# Side-chain swaps in a minibinder against an SMI1/KNR4 family protein

The starting design, an 80-residue minibinder, sat against an SMI1/KNR4 family protein from Eubacteriales through its first and fourth helices. All structures and outcomes described here were predicted computationally, and none has been verified by experiment.

Target sequence: MWNKKLQEIKKMNAIFGEEINDGATEKDIQRFLEEIGDVISEEYLHPYINVLKRVNGLEFNGFILYGIDSTLLNNEPKQPINGFIDNNRVWHENEWQRKYIFFGDSNTSWYTYDLLTNKYYELDKPSGEIVDEFDNIDLLVDKLFGDALQ

Starting binder: GLKPPKEWKTDEAIKEAIMDMQMLRAKLRRGELTEEEKRAVLEVASDPELREVMADLYKRDRKKYAPLYSNLYYLVDRLV

Computed backbone of the complex, before any changes:
Amino acid sequence: MWNKKLQEIKKMNAIFGEEINDGATEKDIQRFLEEIGDVISEEYLHPYINVLKRVNGLEFNGFILYGIDSTLLNNEPKQPINGFIDNNRVWHENEWQRKYIFFGDSNTSWYTYDLLTNKYYELDKPSGEIVDEFDNIDLLVDKLFGDALQ
Amino acid sequence: GLKPPKEWKTDEAIKEAIMDMQMLRAKLRRGELTEEEKRAVLEVASDPELREVMADLYKRDRKKYAPLYSNLYYLVDRLV
């Protein structure tokens, strides 16, 4: 689903003389899971890990898909990564946001999973109102990439 | 090159401006932005019509036109 949009973003980056990030290695993922510890249960991260294996963070036109924080990586990424852990720490400074796992954002939206309802949501920034709802992370990521390509 | 805000009238012109700015972001990251290109960005950022144009686009479709603002701010923050 979002693979086609990822390839389109990759092609556009190549026109600009840029390369998008590779997928995270198994070693990078293991370190990520160790660092996140008891903060977020690993079972909620499994779908996101599959995304990370394809692309470890992406930013295009101000639309951001988080990746494994650069301090945890063995090798320099091809593009700067907006870190998953750092960004969730920042958003979670507000109590109402702590029920969400944040996978990305833009100037207008957060792309999230609601731990209480077990649904993925696009939320309005800054109100937190639900803009759209998704059954799985692949649909959420597809929406994020679609918005970036719009 | 980068067009002034008063020319951001059609969706096609706006998409062109967004992609022009994305290209300039890539060049800036690589240290390849020319003095002419830097000046062009700063002329847009200081254009007296910028605020009115951006407010109008924001009112029409905040999400659709957010990339224009995001890309411009990225450039300005790193040039100033």

On helix 1, binder Met19, Gln22 and Met23 gathered around target Phe16, while arginines paired with target Glu18 and Glu59. Helix 4 lay across target Asn61 and Phe63, its Arg62 and Lys63 reaching the target's Glu122, Asp124 and Asp147. Each variant was compared with the template, the best design up to that point.

## Alanine 26 to arginine

Binder Ala26, in helix 1, rested against target Glu18. With arginine there, the modelled interface deteriorated sharply, and no reliable binding pose emerged. Although its charge complements glutamate, arginine probably needed more room than the site offered.

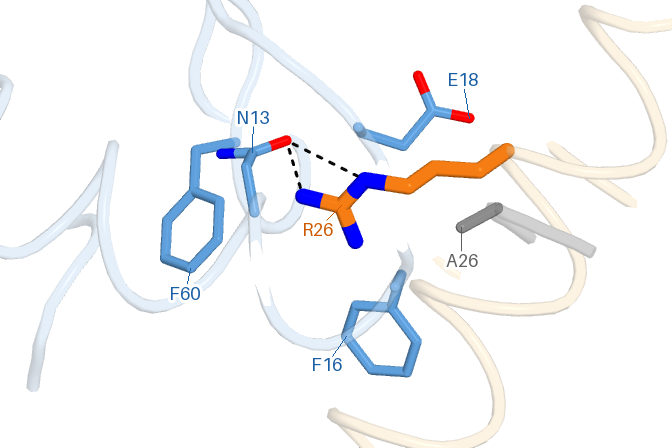
Alanine 26 to arginine near target Phe16, Glu18 and Phe60, with the old side chain gray, the new one orange and target residues blue. These views use one predicted model apiece and draw its polar contacts as dashes; the text follows the consensus of the predictions, so the two can differ.

## Arginine 29 to alanine

Binder Arg29, a turn further along, formed a salt bridge with target Glu18 and leaned on target Pro80. The alanine variant underperformed badly in silico and could not be placed with confidence. A methyl group presumably supplied neither the charge nor the reach for these contacts.

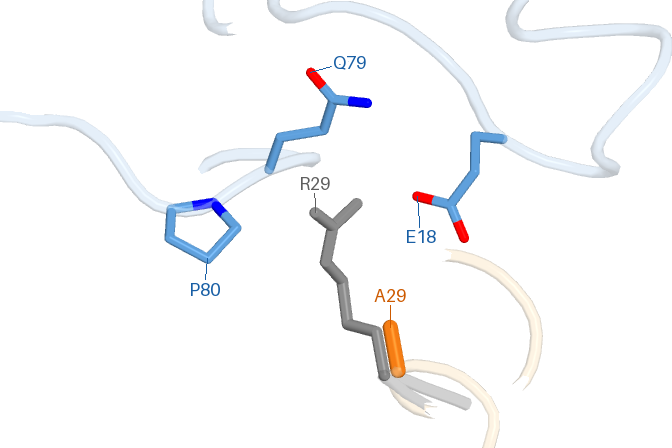
Arginine 29 to alanine, overlaid on the template's pose, with target Glu18, Gln79 and Pro80.

## Arginine 30 to valine

Binder Arg30 hydrogen-bonded to the backbone of target Phe16 and also paired with target Glu18. Valine caused a severe deterioration in the modelled interface, leaving the pose uncertain. Its short, branched side chain can make neither polar interaction and is poorly suited to helices, and either drawback may have mattered.

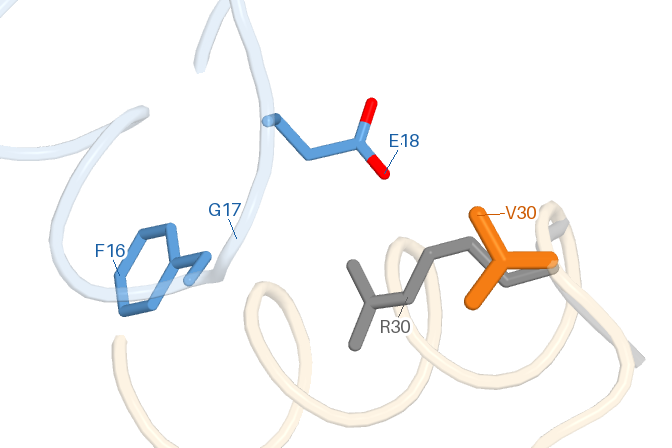
Arginine 30 to valine, overlaid on the template's pose, with target Phe16, Gly17 and Glu18.

## Arginine 29 to serine

This swap put a small polar residue in place of the binder arginine spanning target Glu18 and Pro80. The variant underperformed heavily in silico, with no dependable pose. A hydroxyl so close to the backbone was apparently no substitute for a long, charged side chain.

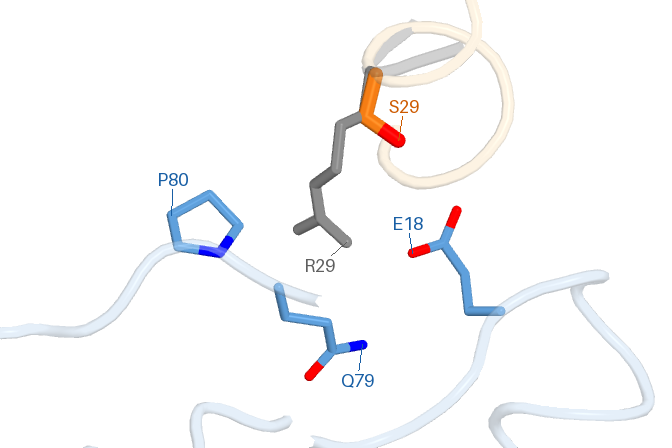
Arginine 29 to serine, overlaid on the template's pose, with target Glu18, Gln79 and Pro80.

## Arginine 30 to tyrosine

Tyrosine replaced the binder arginine that held target Glu18 and the Phe16 backbone. The modelled interface deteriorated greatly, and the binder found no convincing placement. Together with valine, this suggested that the target loop favored a flexible, positive hydrogen-bond donor over bulk alone.

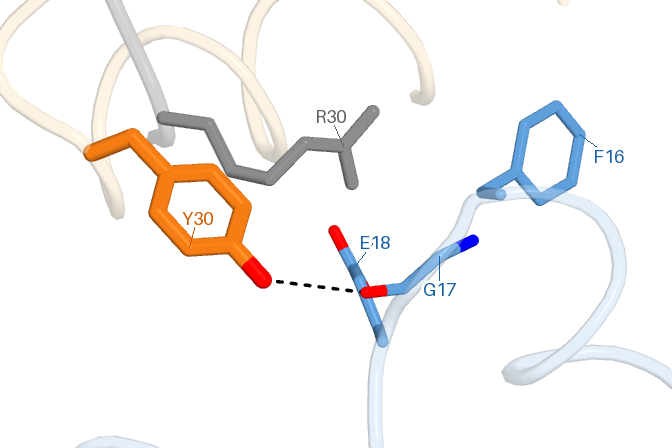
Arginine 30 to tyrosine beside target Phe16, Gly17 and Glu18.

## Arginine 29 to aspartate

Here the binder's charge was reversed opposite target Glu18, the salt-bridge partner of Arg29. In silico the variant fell far below the template and lacked a trustworthy pose. Repulsion may have contributed, but the alanine and serine results implied that losing arginine was damaging enough.

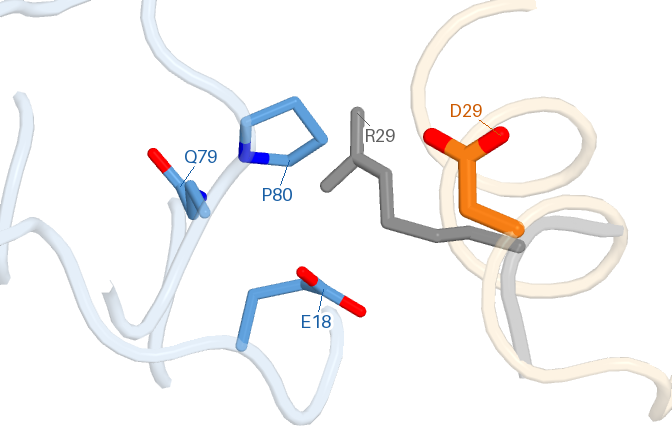
Arginine 29 to aspartate, overlaid on the template's pose, with target Glu18, Gln79 and Pro80.

## Alanine 26 to aspartate

An acidic side chain replaced the binder methyl group that touched target Glu18. The modelled interface deteriorated drastically, with no clear pose remaining. Since both charges had now fared poorly, crowding or the burial of a charged group seemed the likelier cause.

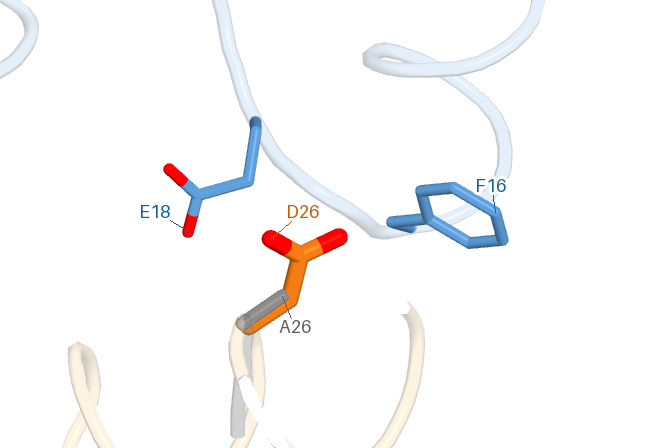
Alanine 26 to aspartate, overlaid on the template's pose, with target Phe16 and Glu18.

## Lysine 15 to arginine

Binder Lys15, in helix 1, only grazed the target's terminal Gln150. Arginine left the modelled interface essentially unchanged, and the swap was not retained. It did hydrogen-bond to the Gln150 backbone, but a bond to a potentially mobile chain end may be worth little.

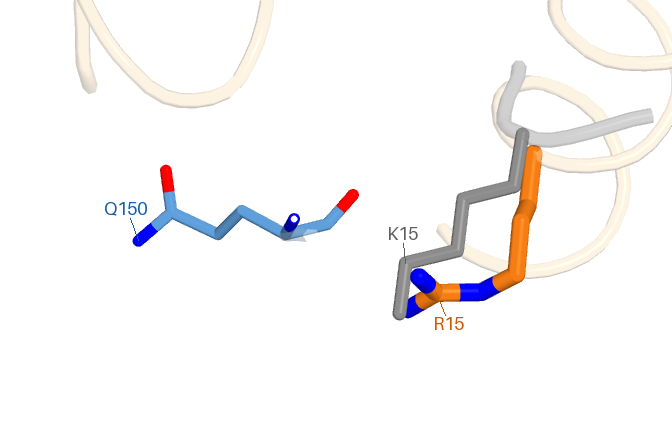
Lysine 15 to arginine beside target Gln150.

## Arginine 51 to glutamate

Binder Arg51 lay in helix 3, without any persistent contact with the target. The glutamate variant outperformed the starting design by a wide margin in silico and became the template. Glu51 made no lasting contact either, so the contacts did not explain the gain. An effect on the binder's own fold or charge balance was possible.

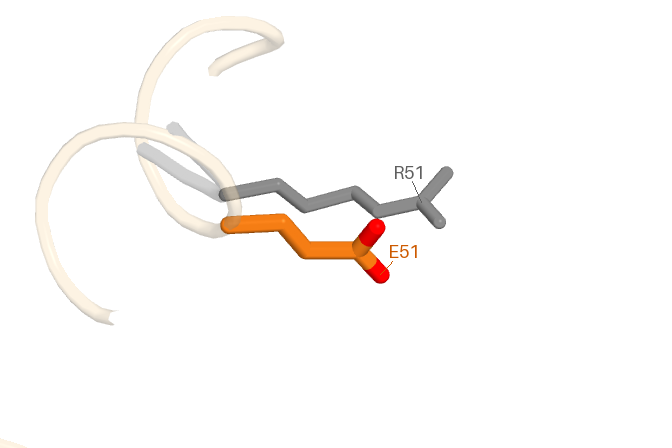
Arginine 51 to glutamate, with no target residue near enough to be drawn.

## Arginine 25 to lysine

Binder Arg25, in helix 1, formed a salt bridge with target Glu59. With lysine the modelled interface improved, and the swap joined Glu51 in the template.

Lys25 kept the bridge. Binder Ile18 now met target Asn61, binder Met19 reached target Phe60, and binder Gln22 moved its hydrogen bond to the Asn61 backbone. The slimmer lysine may have let helix 1 settle more closely, outweighing the loss of binder Arg30's bridge to target Glu18 and binder Lys63's contact with target Phe63.

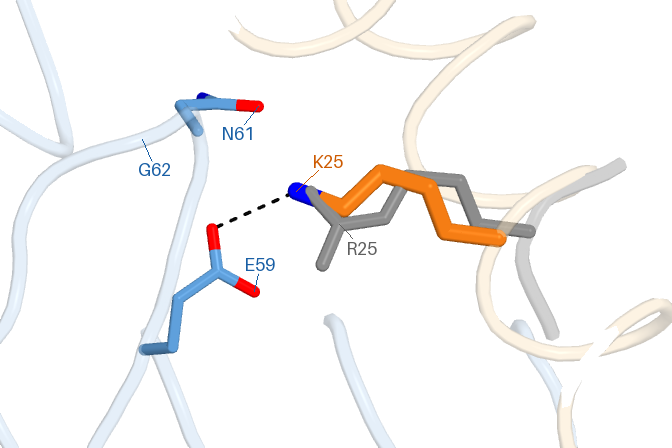
Arginine 25 to lysine near target Glu59, Asn61 and Gly62.

## Tyrosine 69 to phenylalanine

Binder Tyr69, in helix 4, brushed target Asn107. Removing its hydroxyl made the modelled interface deteriorate markedly. Phe69 had no consistent target contact, and although binder Arg29 gained a bridge to target Glu59, binder Ile18 and Met19 lost their new packing. The hydroxyl may have helped position the binder, but its faint contact hardly accounted for so large an effect.

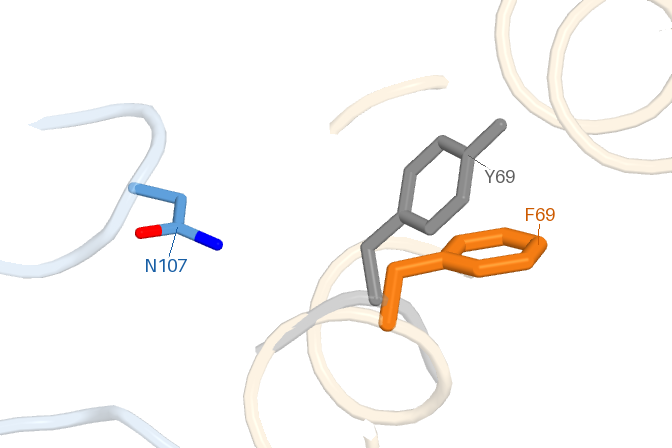
Tyrosine 69 to phenylalanine beside target Asn107.

## Alanine 26 to lysine

In the current template, binder Ala26 nestled against both target Phe16 and Glu18. Lysine underperformed severely in silico and yielded no credible pose. Like arginine and aspartate, it probably forced a larger, charged group into a space suited to a methyl.

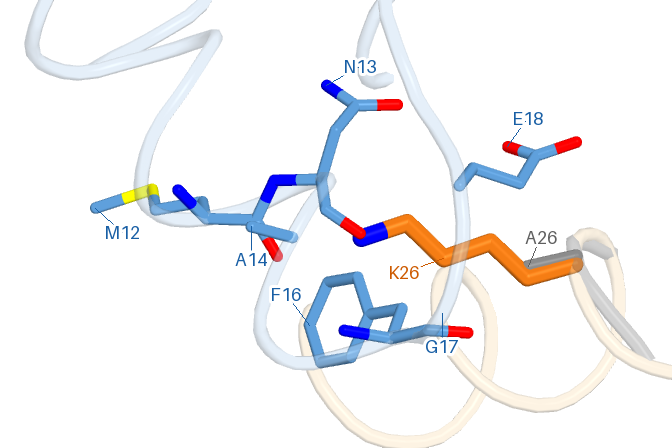
Alanine 26 to lysine, overlaid on the template's pose, with target residues including Met12, Phe16 and Glu18.

## Serine 70 to lysine

Binder Ser70, in helix 4, hydrogen-bonded to target Asn107. A steep deterioration of the modelled interface followed the swap, and the pose became unreliable. Lysine can also donate hydrogen bonds, but was probably too long to fit where the helix approached this target loop.

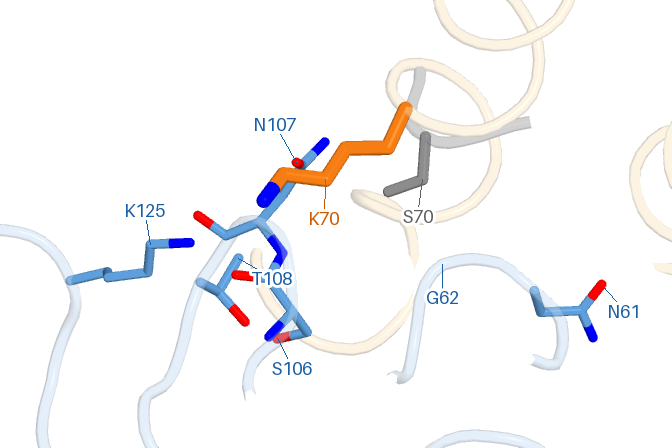
Serine 70 to lysine, overlaid on the template's pose, with target residues including Asn61, Asn107 and Thr108.

## Proline 67 to tyrosine

Binder Pro67, in helix 4, by now made only glancing contact with target Asn61 and Phe63. The tyrosine variant underperformed the template in silico.

Tyr67 nevertheless packed against both residues and target Ala148 and Gln150, and hydrogen-bonded to the backbones of target Asp147 and Leu149. Helix 1 gained polar contacts, but binder Ile18 left target Asn61, and binder Met19 and Gln22 left target Phe60. The rigid ring may have gained its local contacts at the expense of that packing.

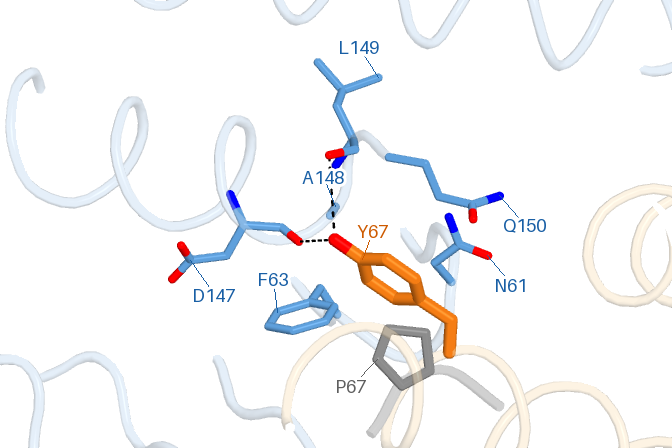
Proline 67 to tyrosine among target Asn61, Phe63 and Asp147 through Gln150.

## Proline 67 to arginine

Arginine was next placed at the same binder position, where proline skimmed target Asn61 and Phe63. This variant outperformed the template in silico and replaced it.

Arg67 packed against the same target residues as tyrosine and hydrogen-bonded to the Asp147 backbone. Binder Lys63 and Ala66 gained contact with target Phe63, and Ala66 with target Thr108, though binder Arg62 lost its bond to the target Lys125 backbone and binder Lys64 left target Gln150. Arginine's flexibility probably let it fill the space while preserving the helix 1 packing, and its charge may have suited the target's acidic C-terminal region.

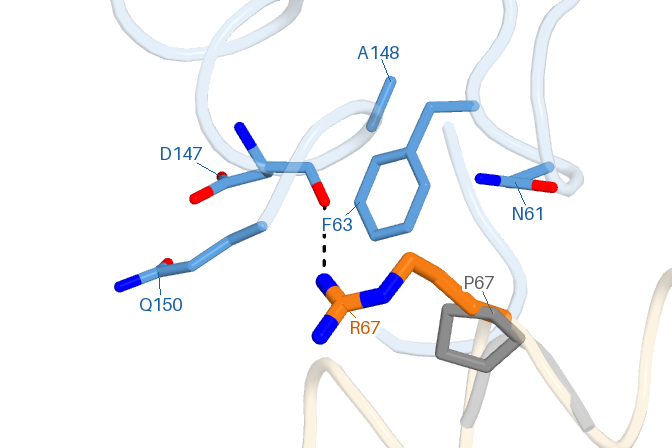
Proline 67 to arginine among target Asn61, Phe63, Asp147, Ala148 and Gln150.

## Asparagine 71 to glutamine

Binder Asn71, in helix 4, both touched and hydrogen-bonded to target Asn61. Lengthening it by a methylene made the modelled interface deteriorate greatly. Gln71 still touched Asn61 but lost the bond, and despite new polar contacts elsewhere, binder Ile18 and Met19 again lost their packing on target Asn61 and Phe60. The longer amide probably disturbed a junction shared by both helices.

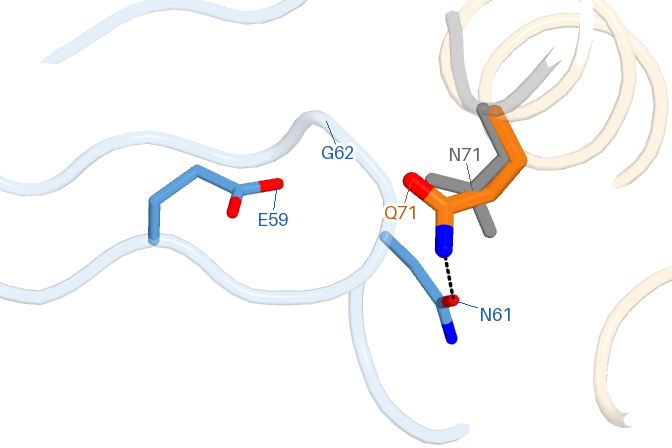
Asparagine 71 to glutamine near target Glu59, Asn61 and Gly62.

## The resulting design

The best design combined arginine 51 to glutamate, arginine 25 to lysine and proline 67 to arginine. It far outperformed the starting design in silico, and its interface was predicted with confidence.

Final binder: GLKPPKEWKTDEAIKEAIMDMQMLKAKLRRGELTEEEKRAVLEVASDPELEEVMADLYKRDRKKYARLYSNLYYLVDRLV

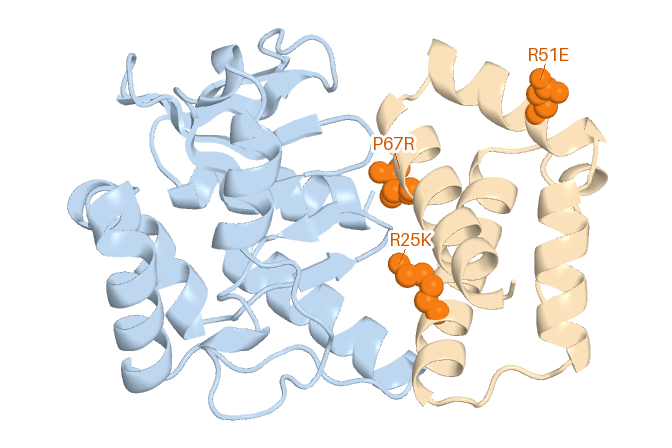
The final complex, with the target pale blue, the binder pale orange and side chains that differ from the start as orange spheres.

## What the predictions favor

On helix 1, the predictions favored nonpolar packing by binder Met19 and Met23 around target Phe16, with Met19 also reaching target Phe60 and binder Ile18 touching target Asn61. Beside this patch they preferred lysine at binder position 25 for target Glu59, a small alanine at 26, and arginines at 29 and 30 for target Glu18 and the neighboring backbone.

On helix 4, they favored a long, flexible arginine at 67, tyrosine at 69, a small serine at 70 and asparagine at 71 facing target Asn61. Binder Arg62 and Lys63 complemented the target's acidic residues but were never varied. Glutamate was preferred at binder position 51, away from the interface, for reasons that remained unclear.

The predictions argued against replacing Arg29 or Arg30, putting larger, charged residues at 26 or 70, lengthening Asn71 or removing Tyr69's hydroxyl. Extra contacts alone were no guarantee of improvement: every variant seen to give up the helix 1 packing on target Phe60 and Asn61 underperformed in silico, whatever it gained elsewhere.